Substitutions in a minibinder against an Amborella dioxygenase domain protein

The target is an isopenicillin N synthase-like Fe(2+) 2OG dioxygenase domain-containing protein from Amborella trichopoda, possibly one domain of it: MVLGKGWHADISALTLLAQIQPSGLEIRGQDNEWIKAKSIPHSFTIQIGDLMEGYTNGLYKSVENRVVVSGKKEMYSVALAFVSAIEATVQPLPDLVNEQNPAKYEPFNYGNFYRVRRLSNCVKLASENDIVTIHTFKKPTTPAPTAAATVAA

The starting design is a 65-residue minibinder: EDVEAWFDEELGEWMVYLSPEMRRLHDESERLLNGGASDMRVEVLLIDHSSPFPIEIPLRLAPPR

Backbone model:
């Protein structure tokens, strides 16, 4: 691939973003369309990341985001990222798992997830499929018709 | 608004002065996370969007001015 990917999902559970140079942030919506985030002075943009999706058993979905760089302008942000300890095991919280809502994600180690994600970004892998995300740990979805109907109802 | 980041060659680390609002948020978040039975923590990051691949650089808080 000639170009690296222009978007990503955050590793964190939550990212509170304060832009040093405003503008350009876009978030991928449910229909795969990019939505321009409004830049409001003296505000924070709050983004849900991969850890939140993992801990909440998919109740909150990690969102893909990107910054569209206008011309030759440098774009920087300062963020507060809420993350786990390096040794933490990330898995759906027990209070969110039951017979009607079984665990949808395999447990994984946060420190390892972080290192692998960083390596993916630095090595400039050949495709987006080589980037490890929360979906790497999602259990295969082969819903029984009854289970799917119950979730939709 | 009053956020300033730089590389400190003596420490070998990236440093930051957070705005008062960000500093309060960081400090409050740390107190809540450290006071609970949580393995969550707060990181401060500089995110460089200048390349096609966002680069995240951990920042160390400088003492208040």
């Amino acid at each position: 691939m000639v170009l690296g990917k222009g978007w990503h999902a955050d590793i964190s559970a939550l990212t509170l973003l304060a832009q040093i140079q405003p503008s350009g942030l876009e978030i991928r919506g449910q229909d795969n369309e990019w939505i321009k985030a409004k830049s409001i002075p003296h505000s924070f943009t709050i983004q849900i990341g991969d850890l939140m999706e993992g801990y909440t058993n998919g109740l909150y979905k990690s969102v893909e985001n990107r910054v569209v760089v206008s011309g030759k302008k440098e774009m920087y942000s300062v963020a507060l990222a809420f993350v786990s300890a390096i040794e933490a095991t990330v898995q759906p919280l027990p209070d969110l798992v039951n017979e009607q809502n079984p665990a949808k994600y395999e447990p994984f180690n946060y420190g390892n997830f972080y290192r692998v994600r960083r390596l993916s970004n630095c090595v400039k892998l050949a495709s987006e499929n080589d980037i490890v995300t929360i979906h790497t740990f999602k259990k295969p979805t082969t819903p029984a018709p009854t289970a799917a109907a119950t979730v939709a109802a | 608004e009053d956020v300033e980041a730089w590389f400190d060659e003596e420490l070998g680390e990236w440093m930051v002065y957070l705005s008062p609002e960000m500093r309060r948020l960081h400090d409050e978040s740390e107190r809540l996370l450290n006071g609970g039975a949580s393995d969550m923590r707060v990181e401060v990051l500089l995110i460089d969007h200048s390349s096609p691949f966002p680069i995240e650089i951990p920042l160390r808080l400088a003492p208040p001015r």

The site centers on a target strand. The binder's third strand pairs with it through backbone hydrogen bonds to target S77, A79, A81 and V83, while the binder's first helix covers a hydrophobic patch formed by target L16, A18, F44, V78, L80 and F82.

The structures, and every gain, loss or lack of change in binding, are computed rather than measured. Each candidate is made from the best design so far, the baseline, and compared with it.

The first candidate changes L to I at position 25 and L to Y at position 33, both in the binder's helix. It is expected to be a stronger binder. I25 keeps target L16 and F44 but loses L80, and Y33 lies against target F82 as the leucine did. Binder V3, V16 and L18 gain contacts with the hydrophobic patch, so the benefit may come from a better overall fit. Both substitutions enter the baseline.

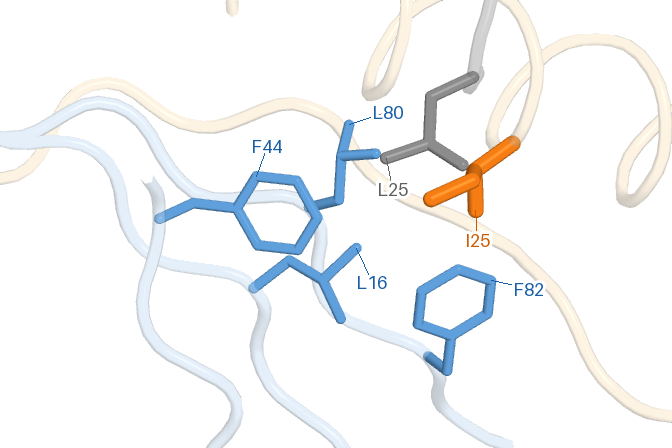
L to I at position 25 near target L16, F44, L80 and F82, with the old side chain gray, the new one orange and target residues blue. Each close-up shows one of several predicted models, with close polar atoms joined by dashes; the text goes by what most predictions agree on, which may be fewer bonds.

Next come I to G at position 25 and E to K at position 43, which come out behind in the prediction. Glycine gives up the contacts with target L16 and F44, and it generally destabilizes helices. On the pairing strand, K43 keeps the backbone bond to target A81 and the contact with V83. Lost packing is a plausible cause, though the charge reversal may contribute.

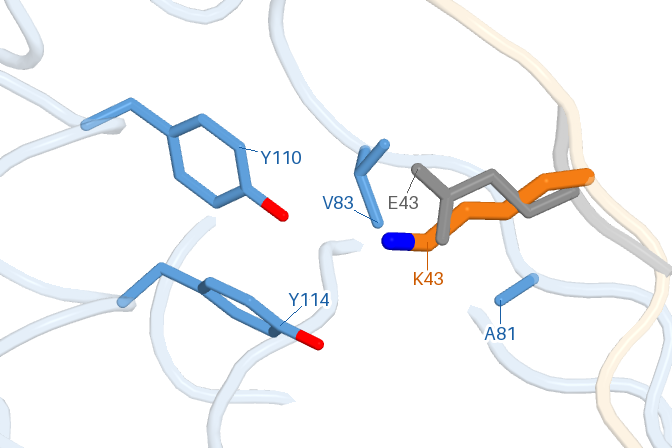
E to K at position 43, with target A81, V83, Y110 and Y114.

With S to G at position 51 and I to R at position 55, the design is expected to be a much stronger binder. Neither loop position holds a steady contact with the target, before or after, so direct contacts do not explain the gain. Elsewhere, binder W14, I25 and L45 pick up target Y76, L80 and A81, respectively. Glycine may ease a turn, and arginine may suit solvent better than isoleucine. The pair is carried forward.

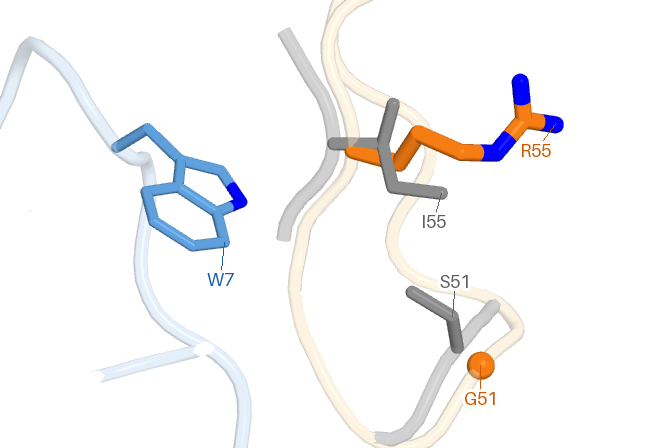
S to G at position 51 and I to R at position 55, with target W7.

Changing E to Y at position 43 leaves the prediction about level. Like glutamate, tyrosine bonds to target A81 through its backbone and rests against V83, so the negative charge appears dispensable. The baseline keeps E43.

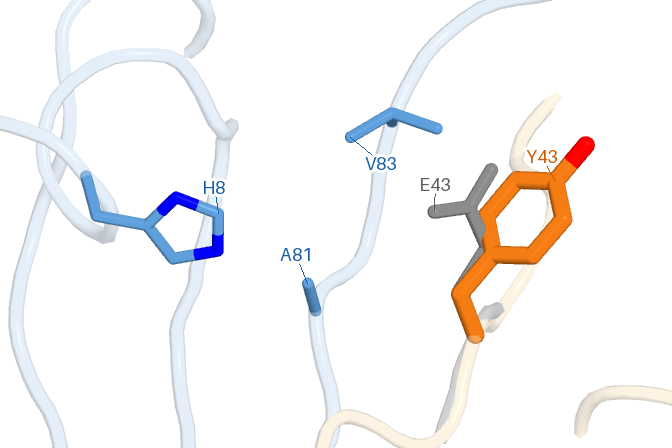
E to Y at position 43, beside target H8, A81 and V83.

R to E at position 41 and D to Q at position 48, at opposite ends of the pairing strand, come out far behind in the prediction. E41 retains the backbone bond to target V83, and Q48 stays on target Y76 while adding a hydrogen bond to E74. However, the contacts recently gained by binder W14, I25 and L45 disappear. Repulsion between E41 and nearby target E87 is one possible cause.

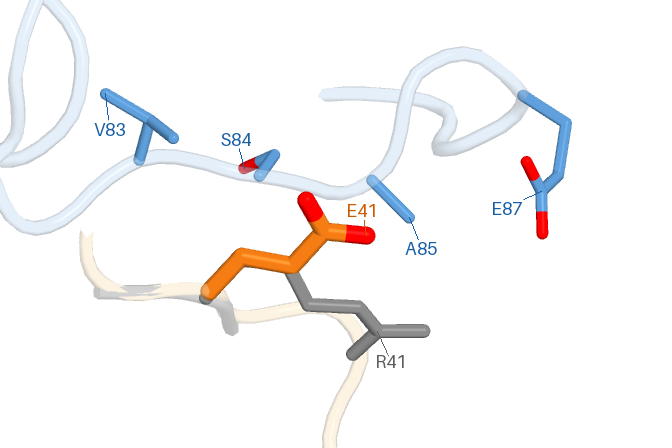
R to E at position 41, with target V83, S84, A85 and E87.

A candidate with E to Q at position 1 and V to K at position 44 is expected to be a weaker binder. The binder's first residue loses only a marginal contact with target H42. On the pairing strand, K44 still meets target L80, but it brings a charge to a hydrophobic surface, which is probably the greater cost. Binder V3 also loses target A18 and V78.

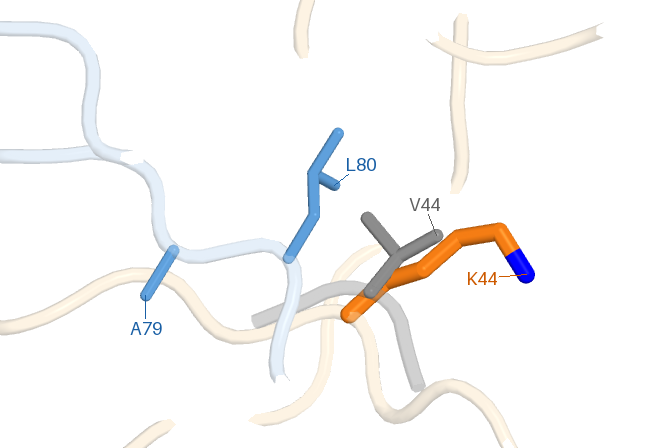
V to K at position 44, beside target A79 and L80.

Combining I to R at position 47 with E to Y at position 56 puts the design behind in the prediction. R47 keeps the backbone bond to target S77 and adds hydrogen bonds to target H8 and N65, a salt bridge with D10 and contact with L17. Loop residue 56, previously at the fringe, now bonds to target H8. These polar contacts may not repay the cost of shedding water, and binder W14, I25 and L45 lose packing.

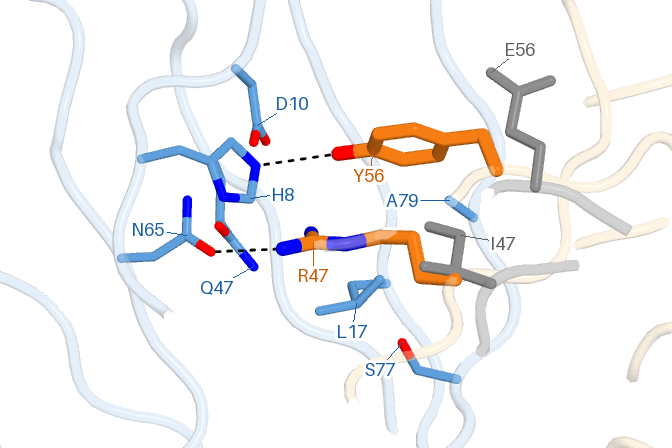
I to R at position 47 and E to Y at position 56, with target H8, D10, L17, N65 and S77.

M to Q at position 22 is expected to give a weaker binder. From the helix, methionine reaches target L16, A18, F44 and L80. Glutamine keeps only F44 of these, turning instead to target H42 and the backbone of S43, and binder I25 loses target L16 and L80. The two side chains are similar in size, which suggests that polarity is the problem.

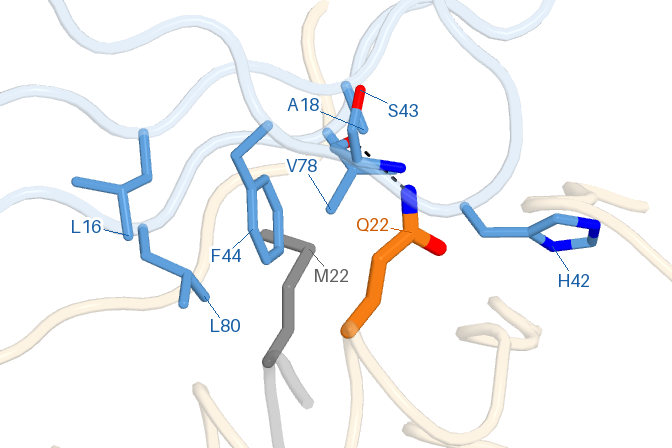
M to Q at position 22, among target L16, A18, H42, S43, F44 and L80.

I to M at position 25 with S to K at position 50 comes out about even in the prediction. Methionine still covers target L16 and F44, though not L80. In the loop, lysine trades serine's hydrogen bond to the target M75 backbone for glancing contact with K73 and M75. Both seem tolerated, but neither is kept.

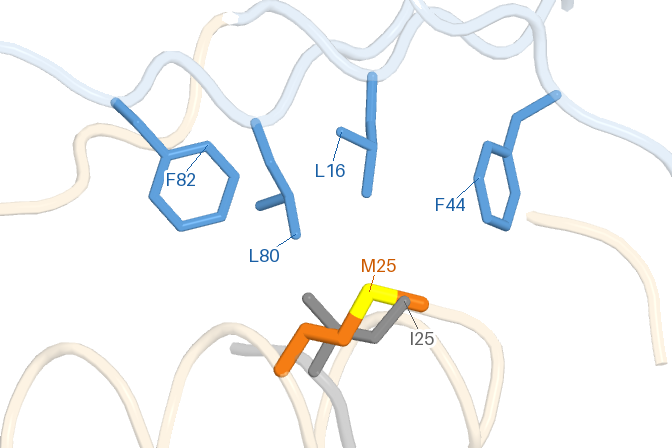
I to M at position 25, with target L16, F44, L80 and F82.

Y to R at position 17, in the binder's second strand, comes out ahead in the prediction. Neither side chain steadily touches the target. Binder L45 gains contact with target A79, while binder M22 and P54 lose target L16 and G6, respectively. These shifts do not clearly explain the result, which may arise within the binder's own fold. R17 joins the baseline.

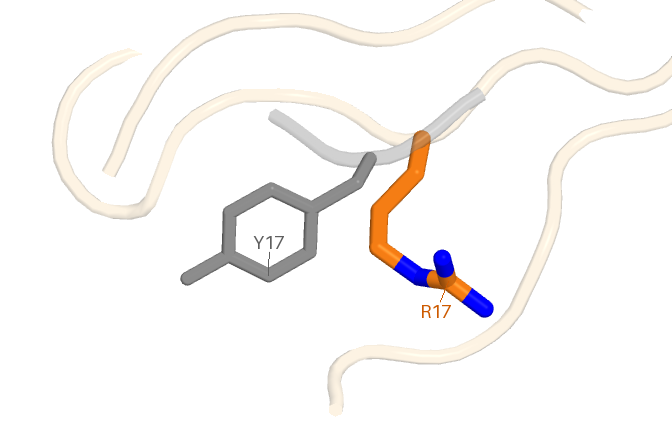
Y to R at position 17, with no target residue close enough to be drawn.

The candidate carrying M to Y at position 22 and S to H at position 50 is expected to be a much weaker binder. Tyrosine keeps methionine's partners and adds hydrogen bonds to the backbone of target L16, L17 and A18. Histidine extends serine's contact with target M75 to K73 and E74. Yet binder D2 and V3 lose target H42 and I20, so added bulk may be displacing the binder's N-terminus.

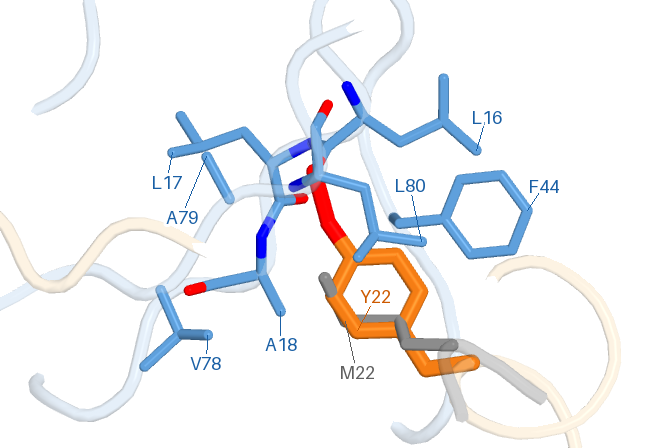
M to Y at position 22, among target L16, L17, A18, F44 and L80.

After E to K at position 56, predicted binding is about the same. Glutamate only grazes target R118 in the baseline, whereas lysine forms a hydrogen bond with target Y114. Such a peripheral bond probably competes with water and adds little. E56 stays.

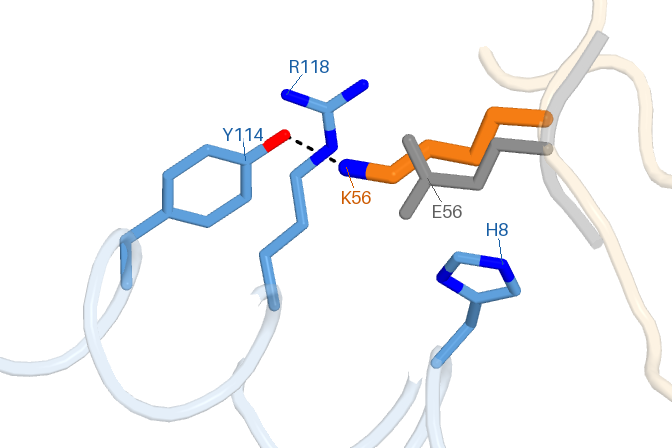
E to K at position 56, near target H8, Y114 and R118.

I to A at position 25 and M to F at position 40 together come out level in the prediction. Alanine largely withdraws from target L16, F44 and L80. In the loop before the pairing strand, F40 keeps target V83 and exchanges F82 for A13 and Y55. Either the ring offsets the loss or position 25 needs little bulk. The baseline is unchanged.

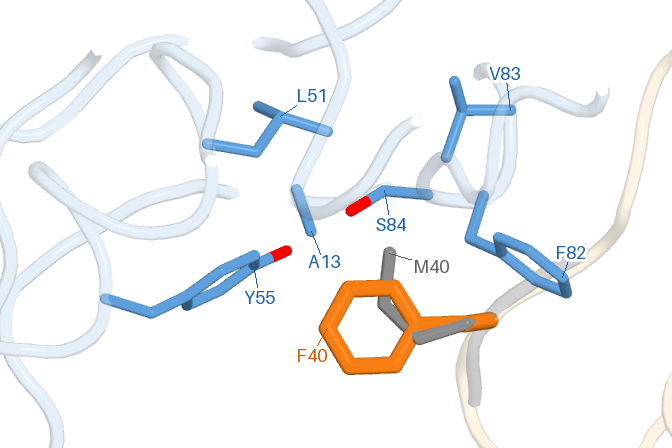
M to F at position 40, with target A13, Y55, F82 and V83.

A much weaker binder is expected from L to Y at position 18 with E to R at position 43. Binder L18, just before the helix, rests on target L80, which tyrosine hardly reaches. R43 preserves glutamate's contacts, but binder R41 loses its packing against target V83 and S84 and its bond to S84. A poorly fitting ring, the positive charge or both could be responsible.

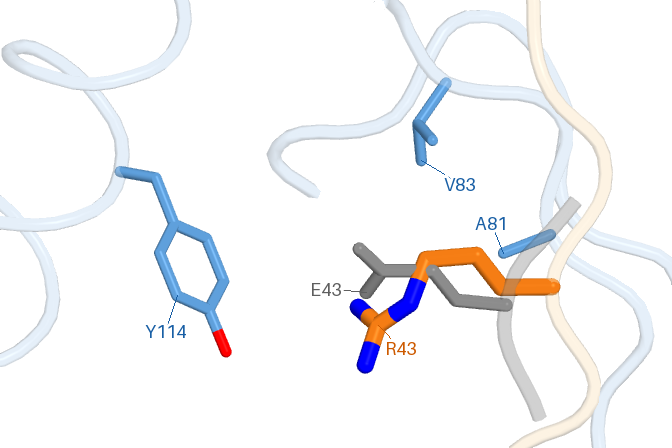
E to R at position 43, beside target A81, V83 and Y114.

L to G at position 18 and I to T at position 47 come out far behind in the prediction. Glycine leaves target L80 altogether, and binder D2 and V3 lose contacts with target H42 and A18. T47 maintains the backbone bond to target S77. Removing the leucine may loosen the neighboring packing, although a more polar residue 47 could also matter.

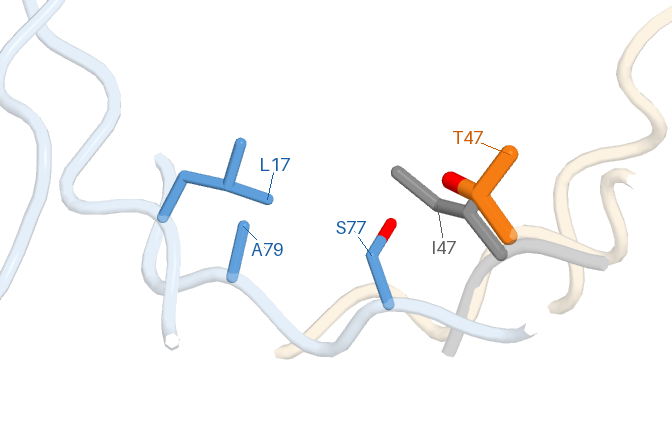
I to T at position 47, with target L17, S77 and A79.

Within the pairing strand, L to F at position 45 and L to A at position 46 are expected to make a much weaker binder. Phenylalanine keeps the backbone bond and packing with target A79 and adds A81. Alanine loses leucine's contact with target Y76, and binder L18 and I25 both leave target L80. A gap at position 46 is a reasonable explanation, but crowding by F45 cannot be excluded.

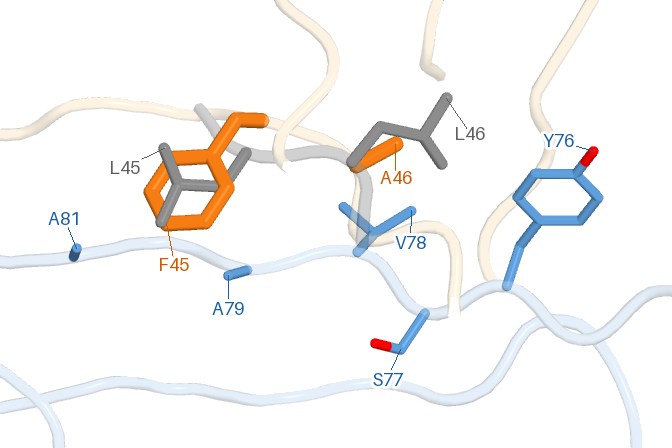
L to F at position 45 and L to A at position 46, along target Y76, S77, V78, A79 and A81.

V to N at position 16 with L to M at position 18 falls far behind in the prediction. In the baseline, V16 in the binder's second strand touches target V78, and L18 touches target L80. The candidate cannot be placed reliably on the target, so its contacts are unknown. A polar asparagine might disrupt this hydrophobic cluster.

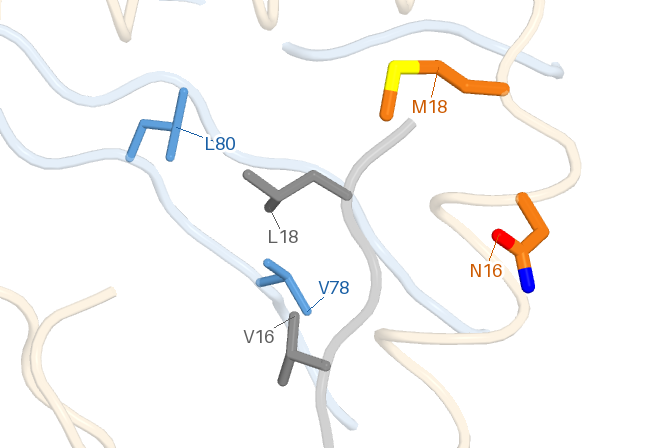
V to N at position 16 and L to M at position 18, laid onto the baseline's pose beside target V78 and L80.

P to S at position 52 and E to R at position 56 leave expected binding essentially unchanged. Serine, like proline, only brushes the target near G6, and arginine swaps a faint contact with target R118 for one with Y114. Both loop positions seem too peripheral to matter much, and neither substitution is adopted.

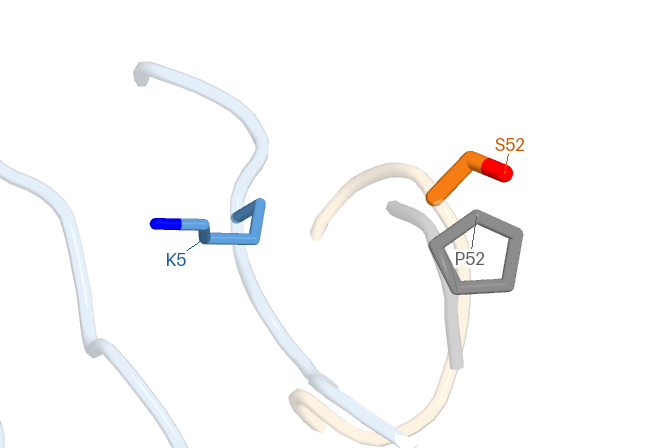
P to S at position 52, near target K5.

D to E at position 2 comes out behind in the prediction. Aspartate lies against target H42 and hydrogen bonds to both its side chain and its backbone, while glutamate scarcely meets it. Binder R41 also loses its hold on target S84. The charge is unchanged, so the extra methylene probably spoils the bonding geometry.

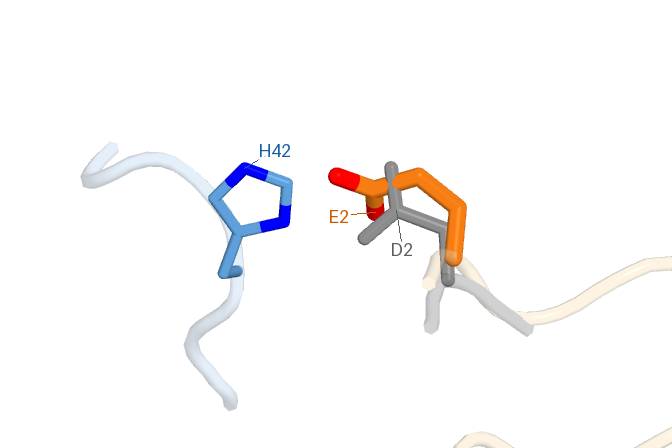
D to E at position 2, beside target H42.

The best design overall carries R17, I25, Y33, G51 and R55. It has a confidently modelled interface and is expected to be a much stronger binder than the start: EDVEAWFDEELGEWMVRLSPEMRRIHDESERLYNGGASDMRVEVLLIDHSGPFPREIPLRLAPPR

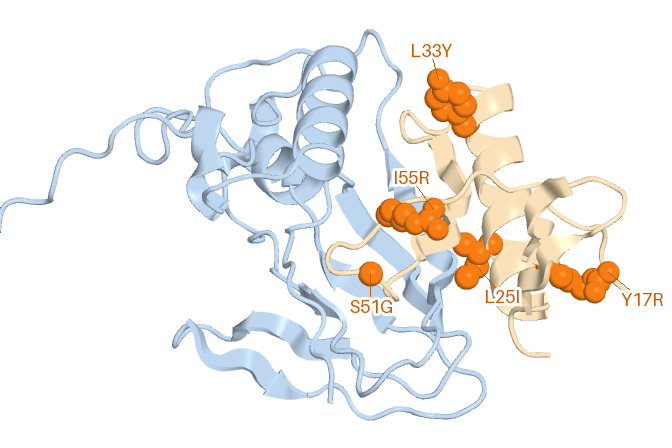
The final complex, with the target pale blue, the binder pale orange and side chains that differ from the start as orange spheres.

For this target, the predictions favor a paired strand supported by well-fitted hydrophobic side chains. Binder positions 41, 43, 45, 47 and 49 supply backbone bonds along the target from V83 to M75, but weaker candidates keep such bonds too. Around them, the favored residues are nonpolar and moderate in size: M22 on target A18, F44 and L80, L18 and V44 on target L80, V16 on target V78, and L46 on target Y76. Of these, only M22 is tested alone. Binder position 25 accepts several nonpolar sizes, and position 2 prefers a short aspartate against target H42.

The predictions also favor G51 with R55, and R17, none of which steadily touches the target, so positions outside the interface deserve attention. They are largely indifferent to charge at binder position 56. They disfavor glutamine at 22 and, on the evidence of paired substitutions, polar residues at 16, 44 and 47, tyrosine at 22, glycine at 25, alanine at 46, replacement of L18, and charge reversal at 41 or 43. Extra hydrogen bonds bring no predicted advantage here when hydrophobic packing is lost in exchange.